# Nanobody variants against a DUF6841 domain-containing protein

The target is a DUF6841 domain-containing protein from Chloroflexota.

Target sequence: MADAAAESTLEEVERDIQRYNSAFIEVNRTGDSSLMRPWMRLPVMVFRNGSVLALTTHDDLDAHYSRMAASLNGTGYERSILDNFAITLVNPTTALVNCHARRLRTDGSVLQEFDASYIMASDVDHWRVACLLSRR

Starting nanobody, numbered sequentially along the chain: QVQLQESGGGLVQPGGSLRLSCAASGSITRIKGAGWYRQTPGNQRELVATITSDGDIDYADSLKGRFTISRENAENTVYLQMNSLKPEDTAIYYCKYFITLNGGLMTLYWGQGTQVTVSS

Folding the sequences together gives this model.
């Protein structure tokens, strides 16, 4: 029972990080950064380059993903693949996700390739990203 | 840290056989279960077979009888024997493990995938 519940929970985390990825792809296709809101748990903490950035409002979140989309404009970006998951259930409502990310151009070539880490938090009916962690 | 290594894929003619393996290495306290999945472009990954630490085995209905999952506990390795291969079996095959790490945390790991191509 307990092991089966943890396994099911880990699969929900994987499902929802993939839904986060799908939303990111759609933001870049449509320009609508609000599509990220269902997959993010405010406040969201971004650990990057020795800094900690807090996204505390929907406006902060929208602006962050608008800047991300702008940075990919003109690069040929089409979609991202997340794979090679290692997902740990830290407690019943908190998971650490490690994976590999490839950003692909419309011609199928690799635009960027990197490892990604996330902390996800459970909500009533799905998991949301609460931290984006740089492995560097 | 845990690493998974799939091997045994490749090109085979219809009717042929392949044996995939997926070895788990690293800081493993207990393996709870393992499985094989496959994916073709544009489609979701689909279950092929699972095996639990208690020895319970499950297969996708369409593959029962042609594919056999097994494991070698001493080597932390799971195998998929694939017989009577058909062109529609062409896919990337991925292993998945549920593992308890040192410290007791339940963890899910996916392998990187190995290509199987069945071509006439």
């Amino acid at each position: 029972m307990a092991d089966a519940a943890a396994e099911s929970t880990l699969e929900e985390v994987e499902r929802d990080i993939q839904r986060y990825n799908s939303a990111f792809i759609e933001v870049n296709r449509t320009g609508d950064s609000s599509l990220m809101r269902p997959w993010m748990r405010l406040p969201v903490m971004v650990f990057r380059n020795g800094s900690v950035l807090a996204l505390t409002t929907h406006d902060d979140l929208d602006a962050h993903y608008s800047r991300m989309a702008a940075s990919l404009n003109g690069t040929g970006y089409e979609r991202s693949i997340l794979d090679n998951f290692a997902i740990t259930l830290v407690n019943p409502t908190t998971a650490l996700v490690n994976c590999h990310a490839r950003r692909l151009r419309t011609d199928g070539s690799v635009l960027q390739e990197f490892d990604a880490s996330y902390i996800m938090a459970s909500d009533v009916d799905h998991w949301r990203v609460a931290c984006l962690l740089s492995r560097r | 840290q845990v690493q998974l290594q799939e091997s045994g894929g490749g090109l085979v003619q219809p009717g042929g056989s392949l044996r995939l393996s997926c070895a788990a290495s690293g800081s493993i306290t207990r393996i709870k279960g393992a499985g094989w999945y496959r994916q073709t472009p544009g489609n979701q990954r689909e279950l092929v077979a699972t095996i639990t630490s208690d020895g319970d085995i499950d297969y996708a209905d369409s593959l029962k009888g042609r594919f056999t999952i097994s494991r070698e506990n001493a080597e932390n390795t799971v195998y998929l024997q694939m017989n009577s291969l058909k062109p529609e079996d062409t896919a990337i095959y991925y292993c998945k493990y549920f593992i308890t790490l040192n410290g007791g945390l339940m963890t899910l790991y996916w392998g990187q995938g190995t290509q199987v191509t069945v071509s006439s």

All structures and binding outcomes here are computed predictions, not measurements.

## 1. L108E

Relative to the starting design, L108E is predicted to strongly disfavor complex formation. The binder's L108, in CDR3, rests against L10 on a target helix while its backbone hydrogen bonds to I87 on a target strand. The glutamate variant has no reliable pose. A likely reason is that it puts a negative charge against a hydrophobic residue flanked by the target's acidic E7, E11 and E14.

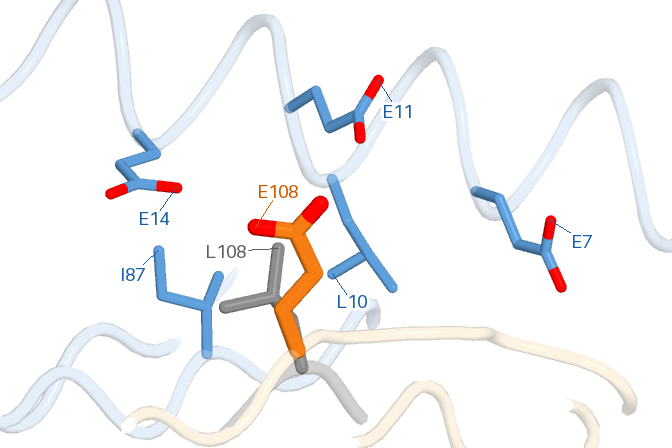
L108E laid onto the earlier design's pose near E7, L10, E11, E14 and I87, with the old side chain gray, the new one orange and target residues blue. These views use one predicted model apiece and draw its polar contacts as dashes; the text goes by what most predictions agree on, which may be fewer bonds.

## 2. L108Y

Predicted binding with L108Y worsens sharply, and again no dependable pose emerges. Tyrosine is uncharged, so charge cannot be the whole story at this position. The space beside the target's L10 may suit a compact aliphatic side chain better than a charged group or a bulky ring. L108 stays.

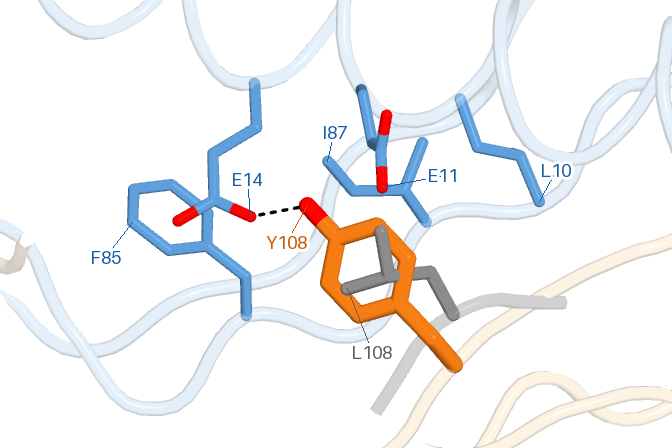
L108Y with target residues L10, E11, E14, F85 and I87.

## 3. F98T and Y109E

Adding F98T and Y109E to CDR3 is expected to make binding much weaker. F98 lies across the target's E7, L10 and E11, and Y109 touches A86 on the strand. The variant cannot be placed with any certainty. Both swaps remove an aromatic ring and either could be responsible, so neither is kept.

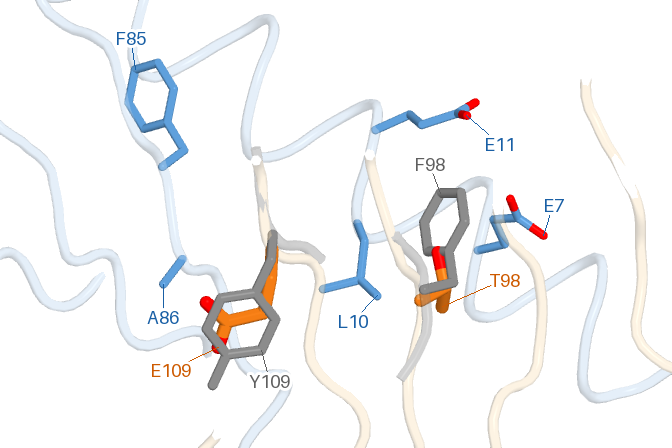
F98T and Y109E with target residues E7, L10, E11, F85 and A86.

## 4. L105V

Against the working design, still the starting sequence, L105V seems to disfavor the modelled complex. Leucine and valine at this CDR3 position both touch the target's T88, so the contacts do not explain the loss. The shorter valine may simply cover the strand less well. L105 stays.

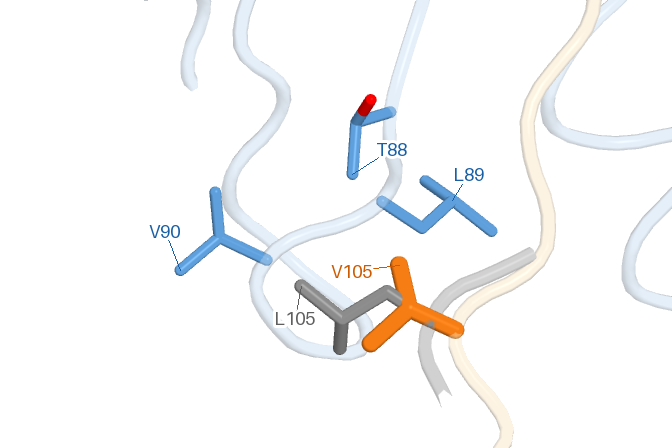
L105V with target residues T88, L89 and V90.

## 5. K32L

Predicted binding with K32L holds about level. The binder's K32, in CDR1, forms a salt bridge with the target's D3, which leucine only grazes. Elsewhere the binder gains salt bridges from R45 to E14 and from K96 to E7. Its F98 trades contact with E11 for D3, and its M106 loses A6 and L10. The original salt bridge looks dispensable, perhaps because others compensate, but the swap brings no gain and is set aside.

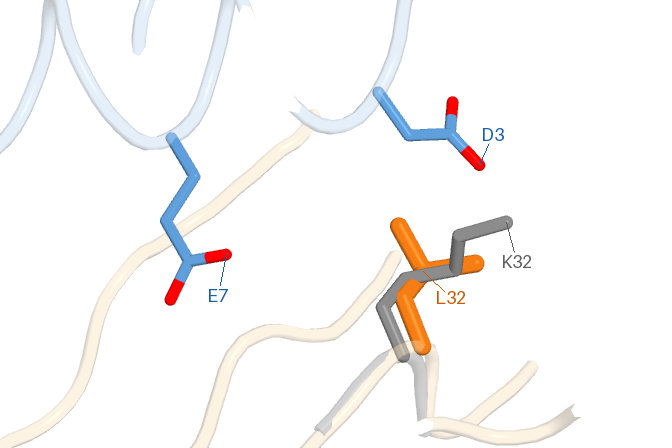
K32L with target residues D3 and E7.

## 6. Y109L

Adding Y109L should, by prediction, make binding tighter. Leucine touches the target's A86 just as tyrosine does. Nearby, the binder's L108 gains contact with E11, while M106 loses D3 and L10. These shifts give no clear explanation, though an aliphatic side chain is a plausible partner for alanine's methyl group. Y109L enters the working design.

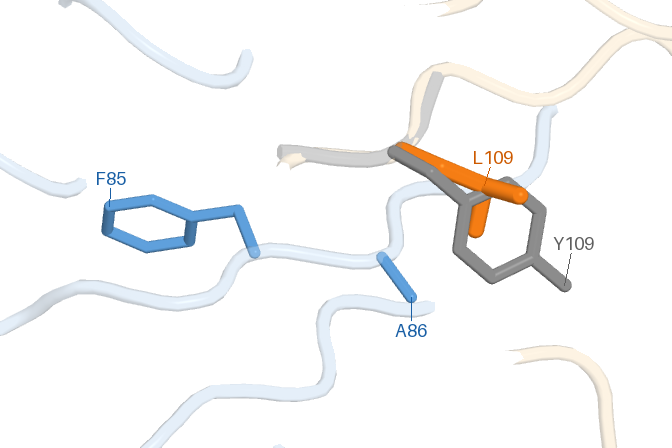
Y109L with target residues F85 and A86.

## 7. M106H

Relative to the updated working design, M106H is predicted to favor complex formation. The binder's M106, in CDR3, touches the target's A6 and makes a backbone hydrogen bond with L89. Histidine preserves both and adds a hydrogen bond to the backbone of M1. A polar ring probably suits the exposed start of the helix, where it can cover A6 and still reach a polar partner. M106H is carried forward.

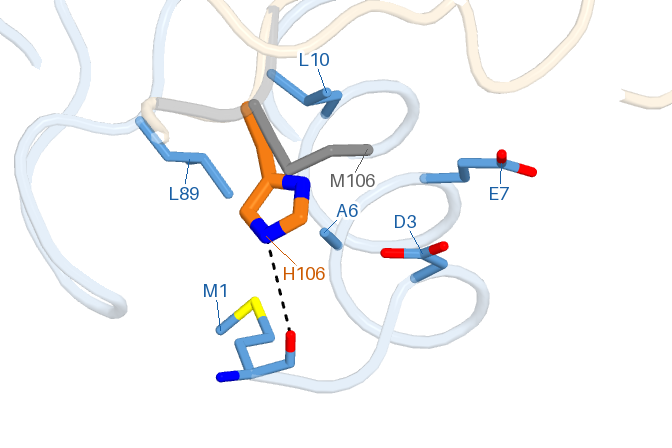
M106H with target residues M1, D3, A6, E7, L10 and L89.

## 8. F98W and T107D

Modelled binding with F98W and T107D worsens greatly, leaving no trustworthy pose. In the working design, F98 covers the helix around the target's L10, and T107 hydrogen bonds to the target's T88. Tryptophan may crowd the helix, and aspartate adds negative charge near an acidic surface. Their effects cannot be separated, and both are dropped.

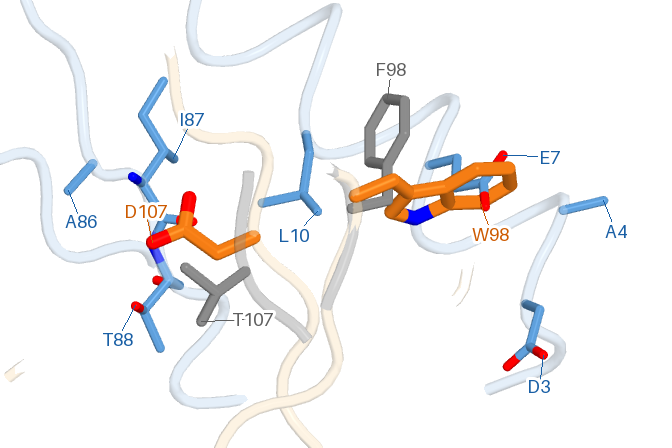
F98W and T107D laid onto the earlier design's pose near target residues D3, A4, E7, L10, A86, I87 and T88.

## 9. F98H

Adding F98H is expected to make binding weaker. Histidine still lies against the target's E7 and L10, and it replaces phenylalanine's packing against E11 with a hydrogen bond. That bond apparently does not pay for a smaller, more polar ring next to L10. F98 stays.

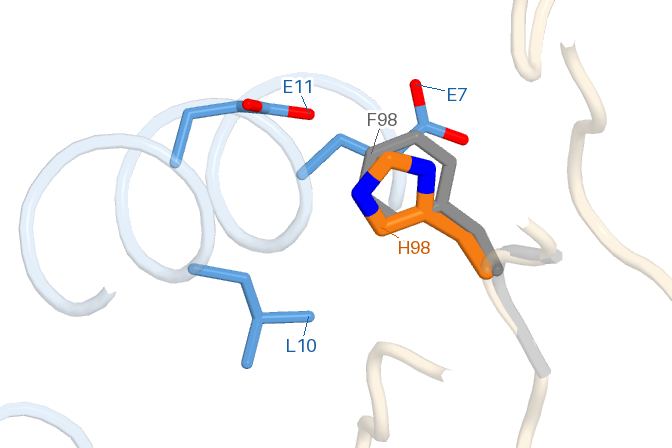
F98H with target residues E7, L10 and E11.

## 10. H106Y and T107A

Compared with the working design, H106Y and T107A together seem to leave predicted complex formation unaffected. Tyrosine keeps histidine's contacts with the target's M1, A6 and L89, and adds packing and a hydrogen bond with D3. Alanine loses the hydrogen bond to T88 and only brushes L10, I87 and T88. The binder's F98 also shifts from E11 toward D3 and A6. A gain may offset a loss, or both swaps may be neutral. The working design keeps H106 and T107.

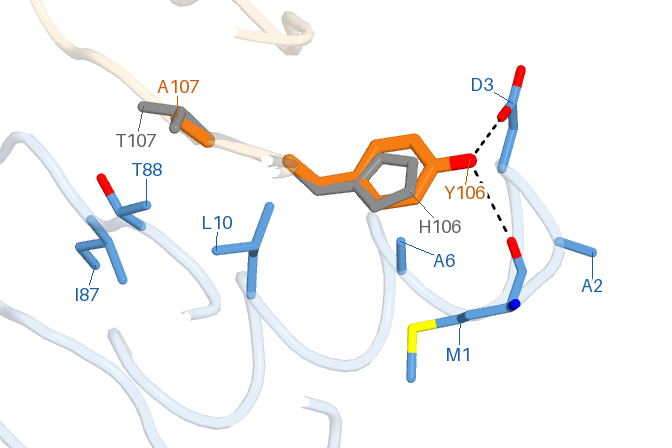
H106Y and T107A with target residues M1, A2, D3, A6, L10, I87 and T88.

## 11. F98K

Computed binding with F98K worsens substantially. Lysine touches the target's E7 and E11 and forms a salt bridge with E11, but it no longer contacts L10. The binder also gains packing from T107 to T88 and from W110 to N84, without rescuing the result. Despite the acidic neighbors, this position seems to need nonpolar coverage more than an opposite charge. The swap is dropped.

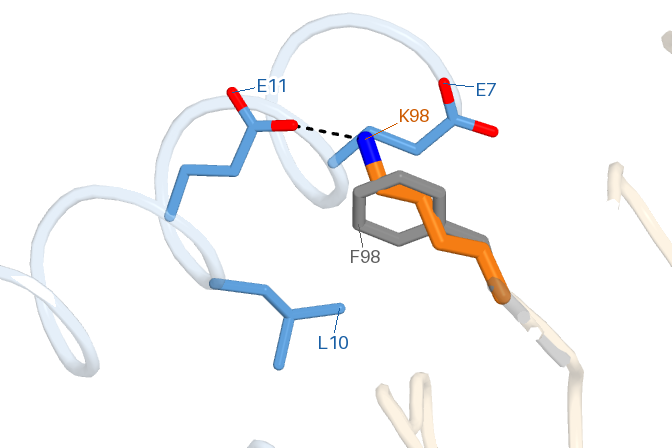
F98K with target residues E7, L10 and E11.

## 12. H106Q and L108W

Adding H106Q and L108W is predicted to make binding far weaker, and the variant finds no reliable pose. Glutamine removes the ring beside the target's A6, while tryptophan puts a large ring beside L10. The result with L108Y makes crowding at position 108 a reasonable suspect, but H106Q may contribute. Neither swap is kept.

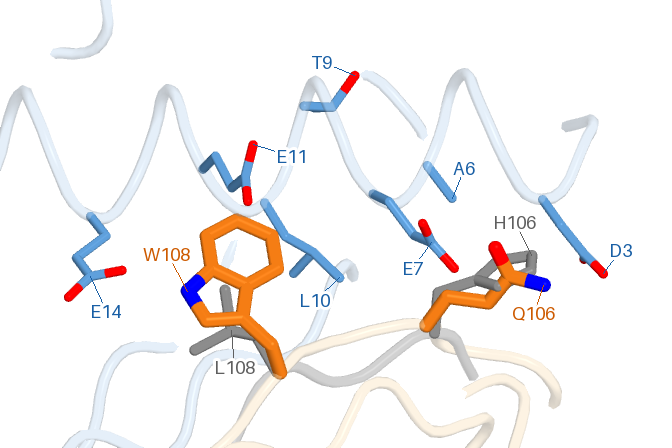
H106Q and L108W laid onto the earlier design's pose near target residues D3, A6, E7, T9, L10, E11 and E14.

## 13. F98Q

Relative to the working design, F98Q seems to strongly disfavor the modelled complex. Glutamine retains contact with the target's E7 but loses L10 and E11. The binder's K32 also loses its salt bridge with D3, while W110 gains contact with N84. As with lysine, a flexible polar side chain appears to be a poor cover for L10. F98 stays.

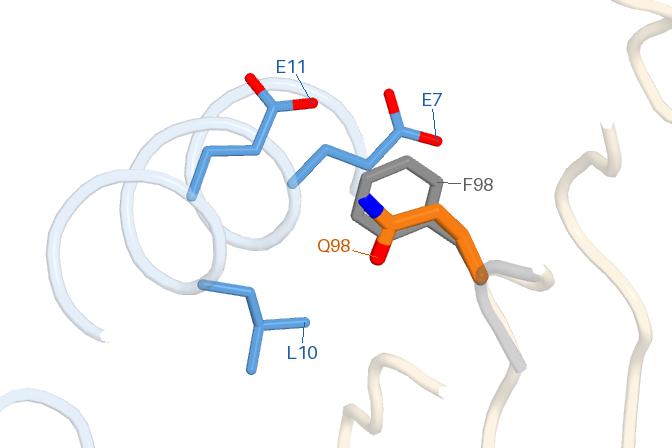
F98Q with target residues E7, L10 and E11.

## 14. K32L and G33K

Predicted binding with K32L and G33K improves. These swaps move CDR1's lysine along by one position. L32 rests against the target's D3 without the old salt bridge, and K33 forms a salt bridge with E7, where glycine had no consistent contact. The binder's H106 gains a hydrogen bond to D3, and F98 gives up E11 for D3 and A6.

K32L alone was about neutral in an earlier background, which points toward the new lysine. G33K is not tested alone, however, so the gain belongs to the pair. Both enter the working design.

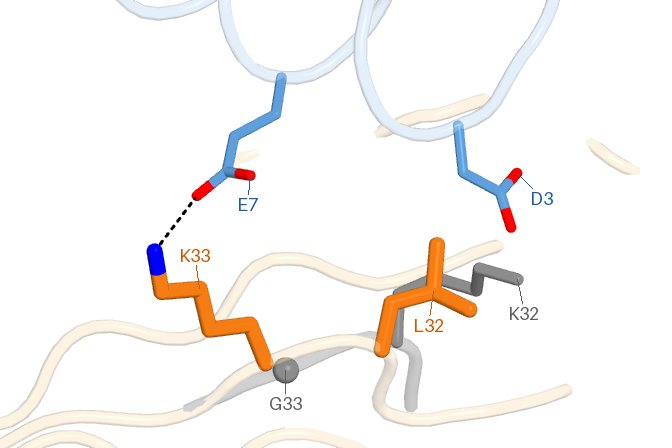
K32L and G33K with target residues D3 and E7.

## 15. F98T

Adding F98T by itself is expected to make binding weaker. Threonine still touches the target's E7 and L10 but does not reach D3 or A6. The binder gains salt bridges from R30 to D3 and from R45 to D83, and K33 settles more closely against E7, yet these do not make up the difference. Touching L10 seems insufficient without the broad face of the phenyl ring. F98 stays.

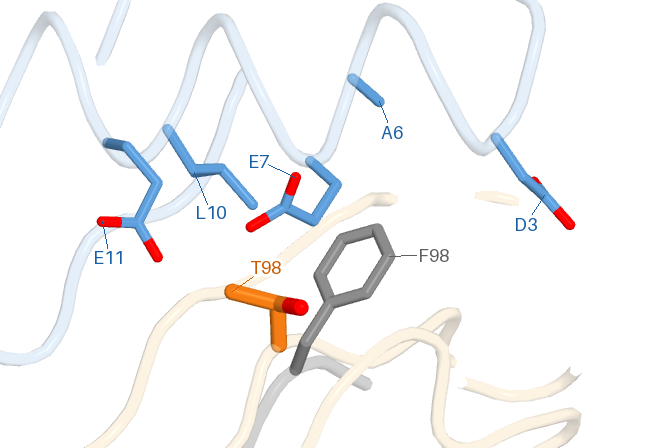
F98T with target residues D3, A6, E7, L10 and E11.

## 16. K96D and F98L

Compared with the working design, K96D and F98L are predicted to strongly disfavor complex formation. The binder's K96, in CDR3, forms a salt bridge with the target's E11. Aspartate loses it and sits close to the like-charged E7. Leucine at 98 keeps only E7, losing D3, A6 and L10. Elsewhere, the binder's R45 gains a salt bridge with E14, K33 packs against E7, and L108 touches E11. Repulsion and reduced coverage could both matter, and neither swap is kept.

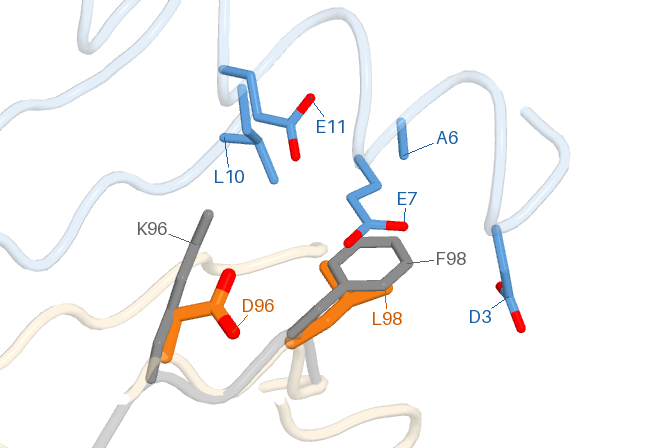
K96D and F98L with target residues D3, A6, E7, L10 and E11.

## The final design

The best design is the one from variant 14, carrying K32L, G33K, M106H and Y109L. It is predicted to bind far better than the starting nanobody, and its interface is modelled with confidence.

Final sequence: QVQLQESGGGLVQPGGSLRLSCAASGSITRILKAGWYRQTPGNQRELVATITSDGDIDYADSLKGRFTISRENAENTVYLQMNSLKPEDTAIYYCKYFITLNGGLHTLLWGQGTQVTVSS

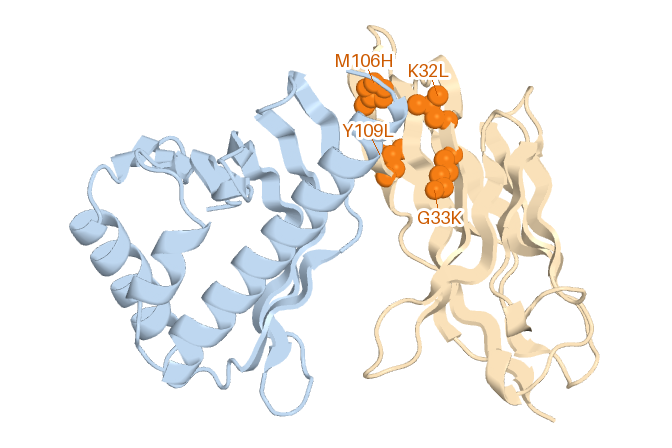
The whole final complex, with the target pale blue, the binder pale orange and the side chains that differ from the start as orange spheres.

## What this target wants from a binder

The predictions favor a binder that pairs with the target's strand while covering the neighboring acidic helix. The backbones of the binder's H106, L108 and W110 hydrogen bond to the target's L89, I87 and F85. W110, a framework residue that was never varied, also lies against E14, N84 and F85 and hydrogen bonds to E14.

Around the target's L10, the predictions favor nonpolar side chains of the right size: phenylalanine at binder position 98 and leucine at 108. Every variant altering either fares worse, though some carry a second swap. Along the strand, leucine is preferred over valine at 105 and over tyrosine at 109. Position 106 suits a ring that can hydrogen bond, such as histidine. T107 bonds to the target's T88, although a variant pairing alanine there with Y106 holds level.

For the helix's acidic residues, the predictions favor lysines at binder positions 33 and 96, facing E7 and E11, with leucine at 32 beside D3. They argue against trading the ring at 98 for a hydrogen bond or salt bridge, and against bulky aromatics at 108. Acidic side chains at the interface also look best avoided, since every variant introducing one is predicted to bind far more weakly, though only L108E tests this alone.